A minibinder against an RmlD substrate binding domain-containing protein

A phenylalanine sits just past the end of an exposed strand on the target, an RmlD substrate binding domain-containing protein from Alphaproteobacteria. The starting design, a 68-residue minibinder, gripped that ring, paired with the strand and laid its first helix alongside. Every structure and binding change described here was computed, and none was measured.

Target sequence: METDAVEPAEAYPASKIAAEATLRESGLNWSILRFPFVYGDGDGHLAMLPRHVAAFGFHPANRMSTVHHRDIATATKLALDGTFDGHIVNIADEAPTTIYELVDMVGESMPPSCEPMPDPWHLHIDASLARSLGFRPIVRTVYQAAQEGIL

Starting binder sequence: MSFAERFAEQLRRNVGDVAEEERLRPDPAPDFEFTLAIPRDDGEASSRATIFIFGRDGEIYRLTVRLS

The two are predicted to dock like this:
Amino acid sequence: METDAVEPAEAYPASKIAAEATLRESGLNWSILRFPFVYGDGDGHLAMLPRHVAAFGFHPANRMSTVHHRDIATATKLALDGTFDGHIVNIADEAPTTIYELVDMVGESMPPSCEPMPDPWHLHIDASLARSLGFRPIVRTVYQAAQEGIL
Amino acid sequence: MSFAERFAEQLRRNVGDVAEEERLRPDPAPDFEFTLAIPRDDGEASSRATIFIFGRDGEIYRLTVRLS
């Protein structure tokens, strides 16, 4: 019987902490890229939004930052070229969009909400640093993706 | 297709061939956000790069990408 422990409560956080410490101590130039809601190229993520709203209690009128898979790649190229060395950057397209709009684009539906919406922007991230360093999304809005047939 | 497989495919199309993919943790449910950590050697042009992917629920992948 193998005795490889895979579930000690501390092993998971410890391995992540160790990986981050190794990067910080390595003398390598590192960058960290944070992505909001990722969609594109038929991955089905937009169609799952009604389930996520139900599970997490989002208000469907919240404006949510998005990013297309292809722009994960363009941002990754910049990071690999050293553009983001030493930075933690948010990578997002140019148009936070309501969940109502996002689900409509893929033919799903959301029931209307009468709930209060105390923070309409809590699903937004500010990508201005990445843009100041040279990030330019090739899919600037989810509407562009719809028009180009790459949702 | 899992998140990591979709992401690796996008990297192949836009960055370079994924030479090696290793999941260090089980595949999670889809997530709203994730983080990449990308270490680089100082001043060295390399034909390979390592990318760590950290999912919301603590999924960790290591990808080795062959740069073209």

The binder's Phe34 and Leu36 flanked that ring, Phe35, while its Leu36, Ile38 and Arg40 formed backbone hydrogen bonds with the target's Leu33, Ser31 and Asn29. Each variant was built on the running best and compared with it.

F7P scored level with the starting design and was not kept. In the binder's first helix, Phe7 had rested against the target's Ile72. Proline, which tends to disrupt helices, lost that contact, the binder shifted, and its Arg6 and Gln10 lost hydrogen bonds to the target's Asp41. Those contacts appeared dispensable at this stage.

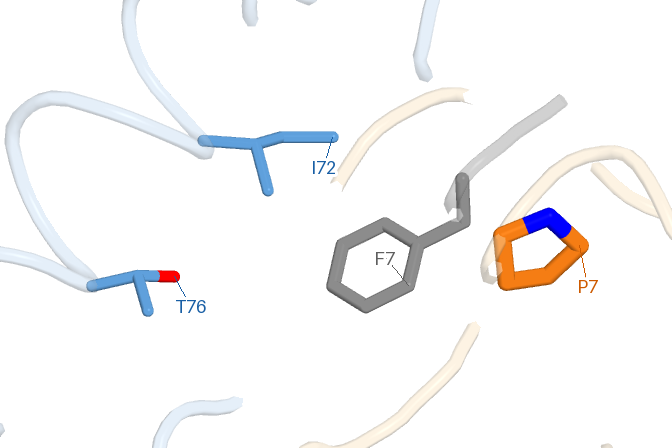
F7P near the target's Ile72 and Thr76, with the old side chain gray, the new one orange and target residues blue. In every panel, a dashed line is a polar contact in that particular model; the text follows the consensus of the predictions, so the two can differ.

F3Y also left predicted binding about the same and was set aside. Phe3, in the same helix, had only grazed the target's His45. The tyrosine variant could not be placed reliably, so the role of its added hydroxyl remained unknown.

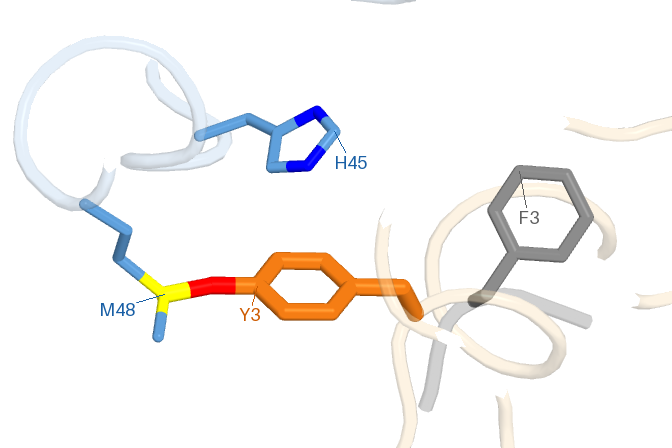
F3Y beside the target's His45 and Met48.

N14R/Y61L was predicted to bind far better and became the running best. The helix residue Asn14 had touched the target's Ala73 and made a backbone hydrogen bond to Lys77. Arginine kept the first contact, lost the second and lay against the target's Arg70 despite their like charges. Position 61, in the binder's fourth strand, made no lasting contact either way. These contacts did not explain the gain, and neither swap was tested alone.

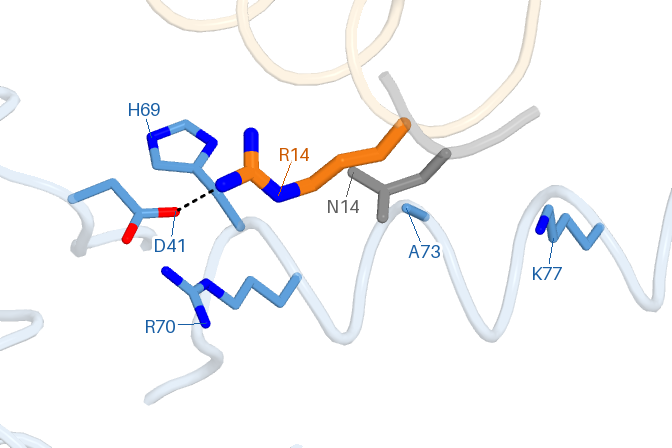
N14R among the target's Asp41, Arg70, Ala73 and Lys77.

L36H/I38T scored far below the running best and was dropped. In the pairing strand, Leu36 had met the target's Phe35, and Ile38 its Leu33, Thr76 and Leu80. The variant had no dependable placement, but more polar side chains plausibly suited this largely hydrophobic surface poorly.

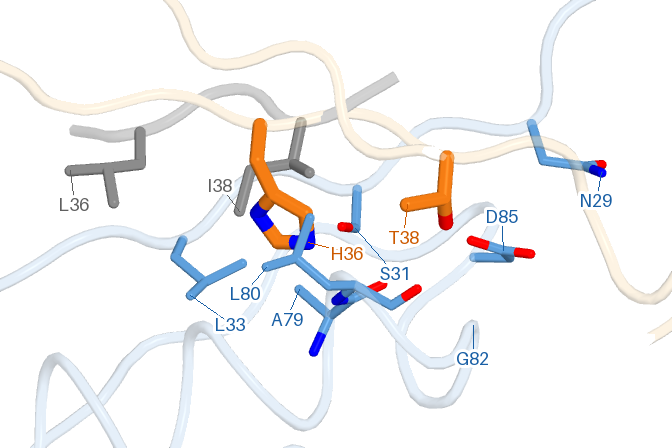
L36H/I38T laid onto the earlier design's pose, near the target's Ser31, Leu33 and Leu80.

E9R made no appreciable difference to the prediction and was not kept. Neither side chain at this helix position engaged the target consistently, which probably explains why reversing the charge mattered so little.

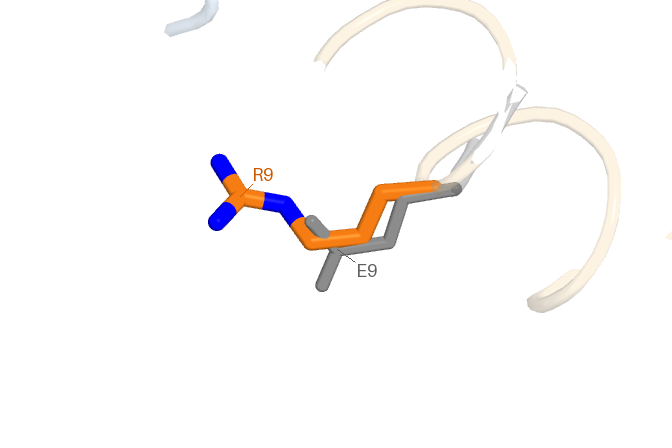
E9R, with no target residue close enough to draw.

F7M/F32Y scored on a par with the running best, which stayed in place. Methionine kept Phe7's contact with the target's Ile72 but not His69. In a binder loop, Tyr32 still met the target's Phe37, His52 and Phe58, trading Met64 for Phe56. Both swaps apparently preserved enough nonpolar surface.

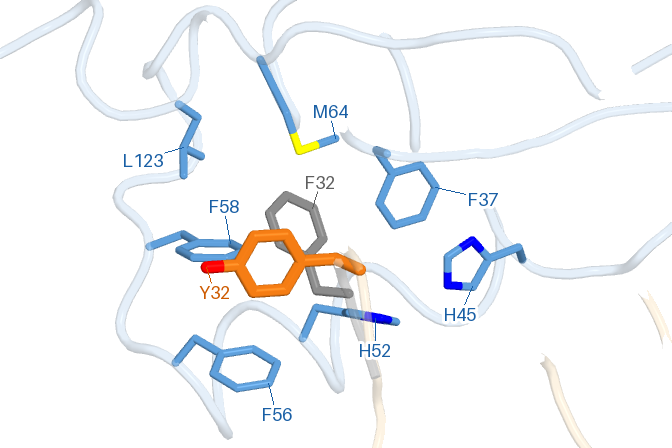
F32Y among the target's Phe37, His52, Phe56, Phe58 and Met64.

Q10R/P39G was predicted to strengthen binding and became the running best. Gln10 had leaned on the target's His69. Arginine kept that contact, reached Asp43 and hydrogen-bonded to the backbone of Asp41, a reasonable fit for a positive side chain beside an acidic loop. In the pairing strand, glycine only brushed the target's Leu23 and Leu28, where proline had nestled. The new arginine contacts may have helped, but the swaps shared the credit.

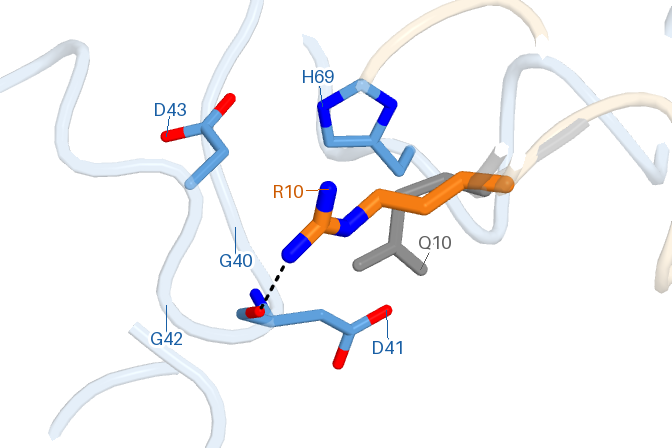
Q10R beside the target's Asp41, Asp43 and His69.

F3N was predicted to weaken binding sharply and was discarded. Phe3 had by now settled against the target's His45 and Met48, whereas asparagine found no regular partner. The binder shifted, and its Phe7 left the target's Val38, His69 and Ile72. That wider rearrangement may have cost more than the missing ring itself.

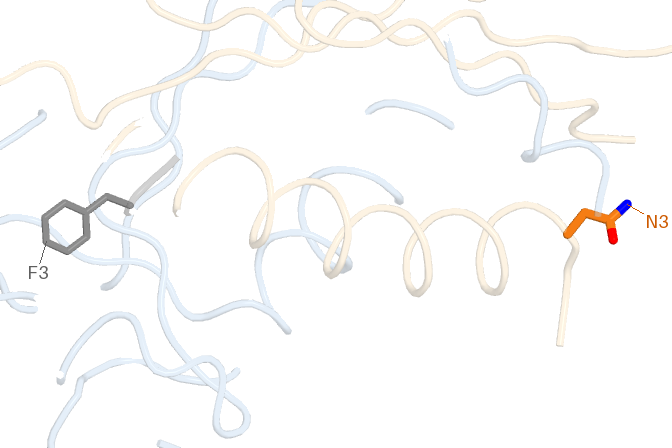
F3N, with the old binder laid onto the new pose and no target residue close enough to draw.

With E33R, predicted binding held steady and the running best stood. Glutamate and arginine at this loop position both touched the target's Pro36, a contact unlikely to depend on charge.

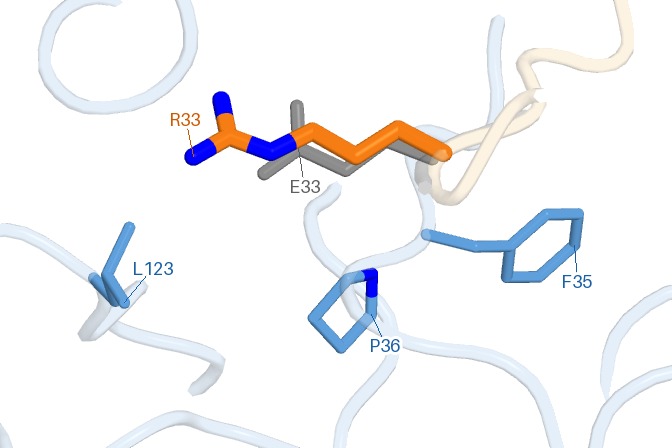
E33R near the target's Phe35 and Pro36.

F3G/R10S scored about even with the running best and was not adopted. Glycine gave up the target's Met48 and scarcely reached His45. Serine retained the target's His69 but lost Asp43 and the hydrogen bond to Asp41. Evidently neither Phe3 nor Arg10 was indispensable, so ring loss alone was a poor explanation for F3N.

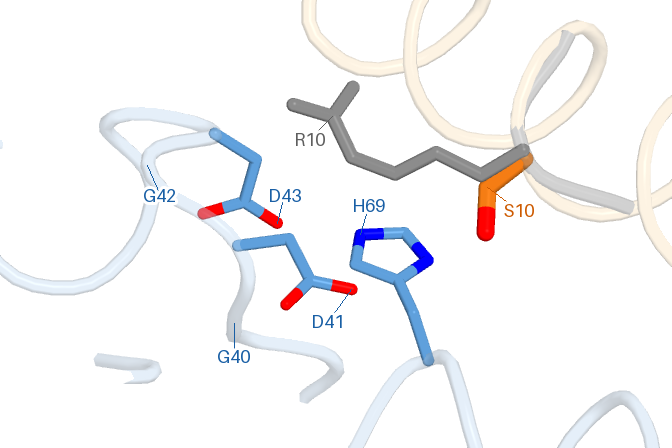
R10S beside the target's Asp41, Asp43 and His69.

T35Q brought no real change in predicted binding and was left behind. In the pairing strand, Thr35 had hydrogen-bonded to the target's Lys16. The longer glutamine lay against the target's Ile32 and Arg34 instead, perhaps an even exchange.

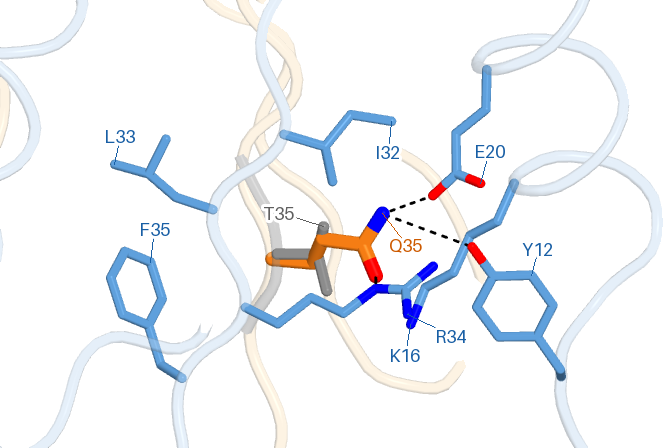
T35Q near the target's Lys16, Ile32 and Arg34.

A37R scored no higher or lower to speak of and was not retained. Ala37, on the same face of the strand, had made only faint contacts. Arginine formed a salt bridge with the target's Glu20, hydrogen-bonded to the Lys16 backbone and touched Ile32. The cost of immobilizing and desolvating a long, charged side chain may have offset these additions.

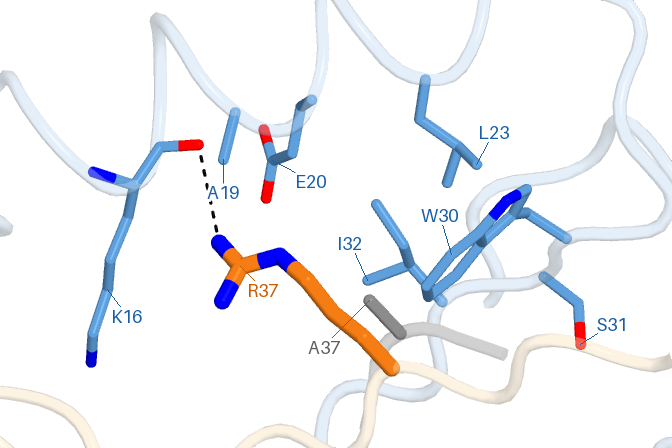
A37R with the target's Lys16, Glu20 and Ile32.

L36Q/R40Y was predicted to bind much worse and was rejected. Both positions kept their backbone pairing. Gln36 still touched the target's Phe35 and hydrogen-bonded to Thr76, where leucine had made a nonpolar contact. Tyr40 replaced arginine's salt bridge to the target's Asp85 with hydrogen bonds to Asp85 and the Gly82 backbone, and lost Leu80. Hydrogen bonds seemed poor substitutes for hydrophobic packing and a charge pair, though either swap could have dominated.

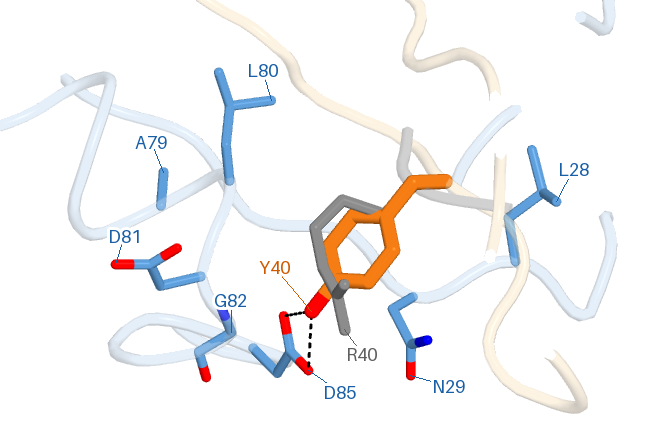
R40Y near the target's Asn29, Leu80, Gly82 and Asp85.

F32Y/I51Q scored well below the running best, by a large margin, and was dropped without a trustworthy placement. Phe32 had sat among the target's Phe37, Phe56 and Phe58, while Ile51, in the binder's third strand, only skimmed its Thr76 and Leu80. Because F32Y had been tolerated in an earlier pairing, suspicion fell on I51Q, whose polar amide might have disturbed the binder's own packing.

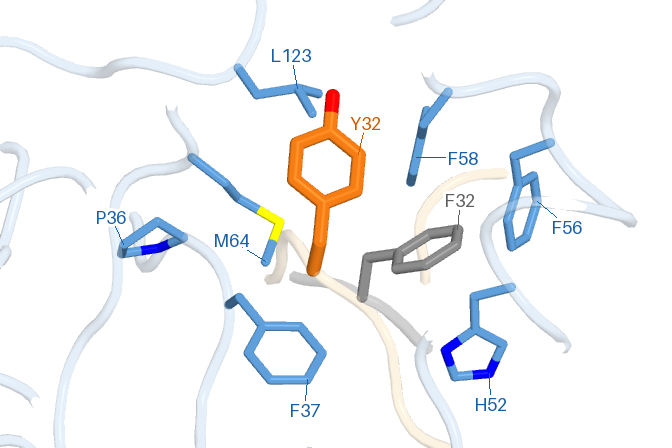
F32Y near the target's Phe37, Phe56 and Phe58.

E33D/I38V was neutral in the prediction and was not carried forward. The shorter aspartate touched the target's Tyr12 instead of Pro36. Val38 kept the backbone bond to Ser31 and met the target's Ala79 and Leu80 instead of Leu33. Valine is branched and nonpolar like isoleucine, which probably let it serve equally well.

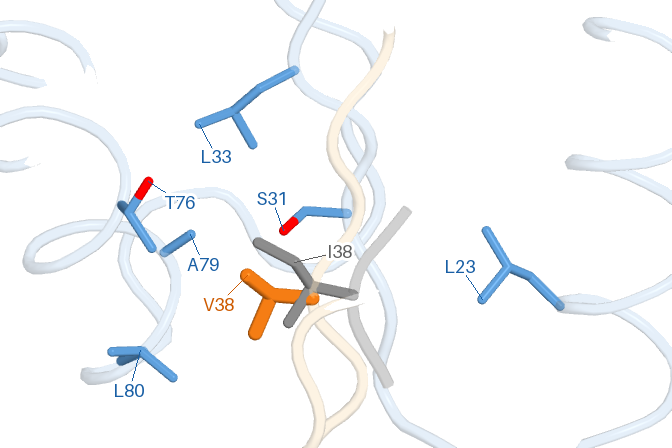
I38V among the target's Ser31, Leu33, Ala79 and Leu80.

F3R/R40M was predicted to weaken binding greatly and was discarded. Arg3 kept the target's His45 but lost Met48. Met40 preserved the backbone pairing and contacts with the target's Asn29 and Leu80, but lost Gly82 and could not form the Asp85 salt bridge. This echoed L36Q/R40Y and suggested that the charge mattered, although position 3 could also have contributed.

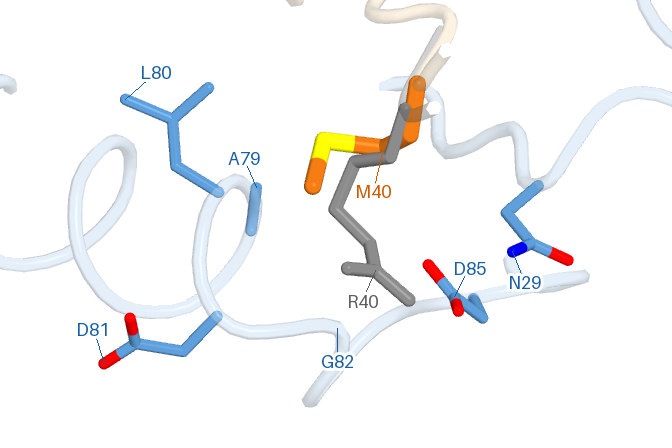
R40M near the target's Asn29, Leu80 and Asp85.

R56F scored above the running best and replaced it. In a binder loop, Arg56 had touched the target's own Phe56, yet the new ring made no persistent target contact. The pose shifted: the binder's Phe32 left the target's Phe37 and Phe58, while its Asp27 hydrogen-bonded to the backbone of the target's Lys16 and its Asp31 formed a salt bridge with that lysine. The benefit was therefore probably indirect.

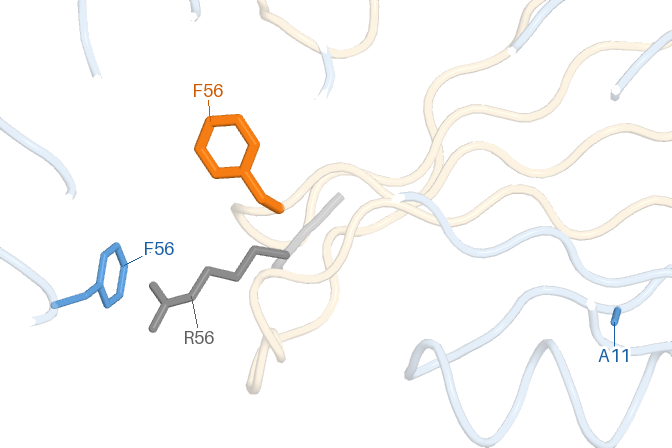
R56F with the target's Ala11 and Phe56.

That variant was the best overall. It carried Q10R, N14R, P39G, R56F and Y61L, and was predicted to bind far better than the start, with a confidently modelled interface.

Final binder sequence: MSFAERFAERLRRRVGDVAEEERLRPDPAPDFEFTLAIGRDDGEASSRATIFIFGFDGEILRLTVRLS

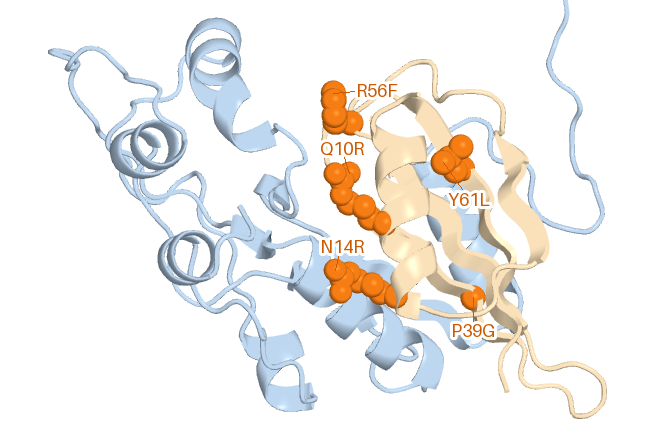
The final complex, with the target pale blue, the binder pale orange and side chains that differ from the start as orange spheres.

For this target, the predictions favor a binder strand paired with the target's Asn29, Ser31 and Leu33, continuing to Phe35. Binder positions 34 and 36 offered nonpolar side chains to that ring, position 38 accepted isoleucine or valine, and Arg40 reached the target's Asp85. Along the helix, the favored design placed Phe7, Leu11 and Val15 against the target's Ile72 and Thr76, and Arg10 and Arg14 beside its Asp41, although positions 7 and 10 tolerated change. In the final pose, the binder's acidic Asp27, Asp31 and Glu33 gathered around the target's Lys16.

The predictions argue against asparagine at binder position 3 and, less certainly because those swaps came in pairs, against polar residues at 36, 38 and 51 or removing the charge at 40. They did not reward added contacts as such, and favored keeping the strand's hydrophobic face and its closing salt bridge intact.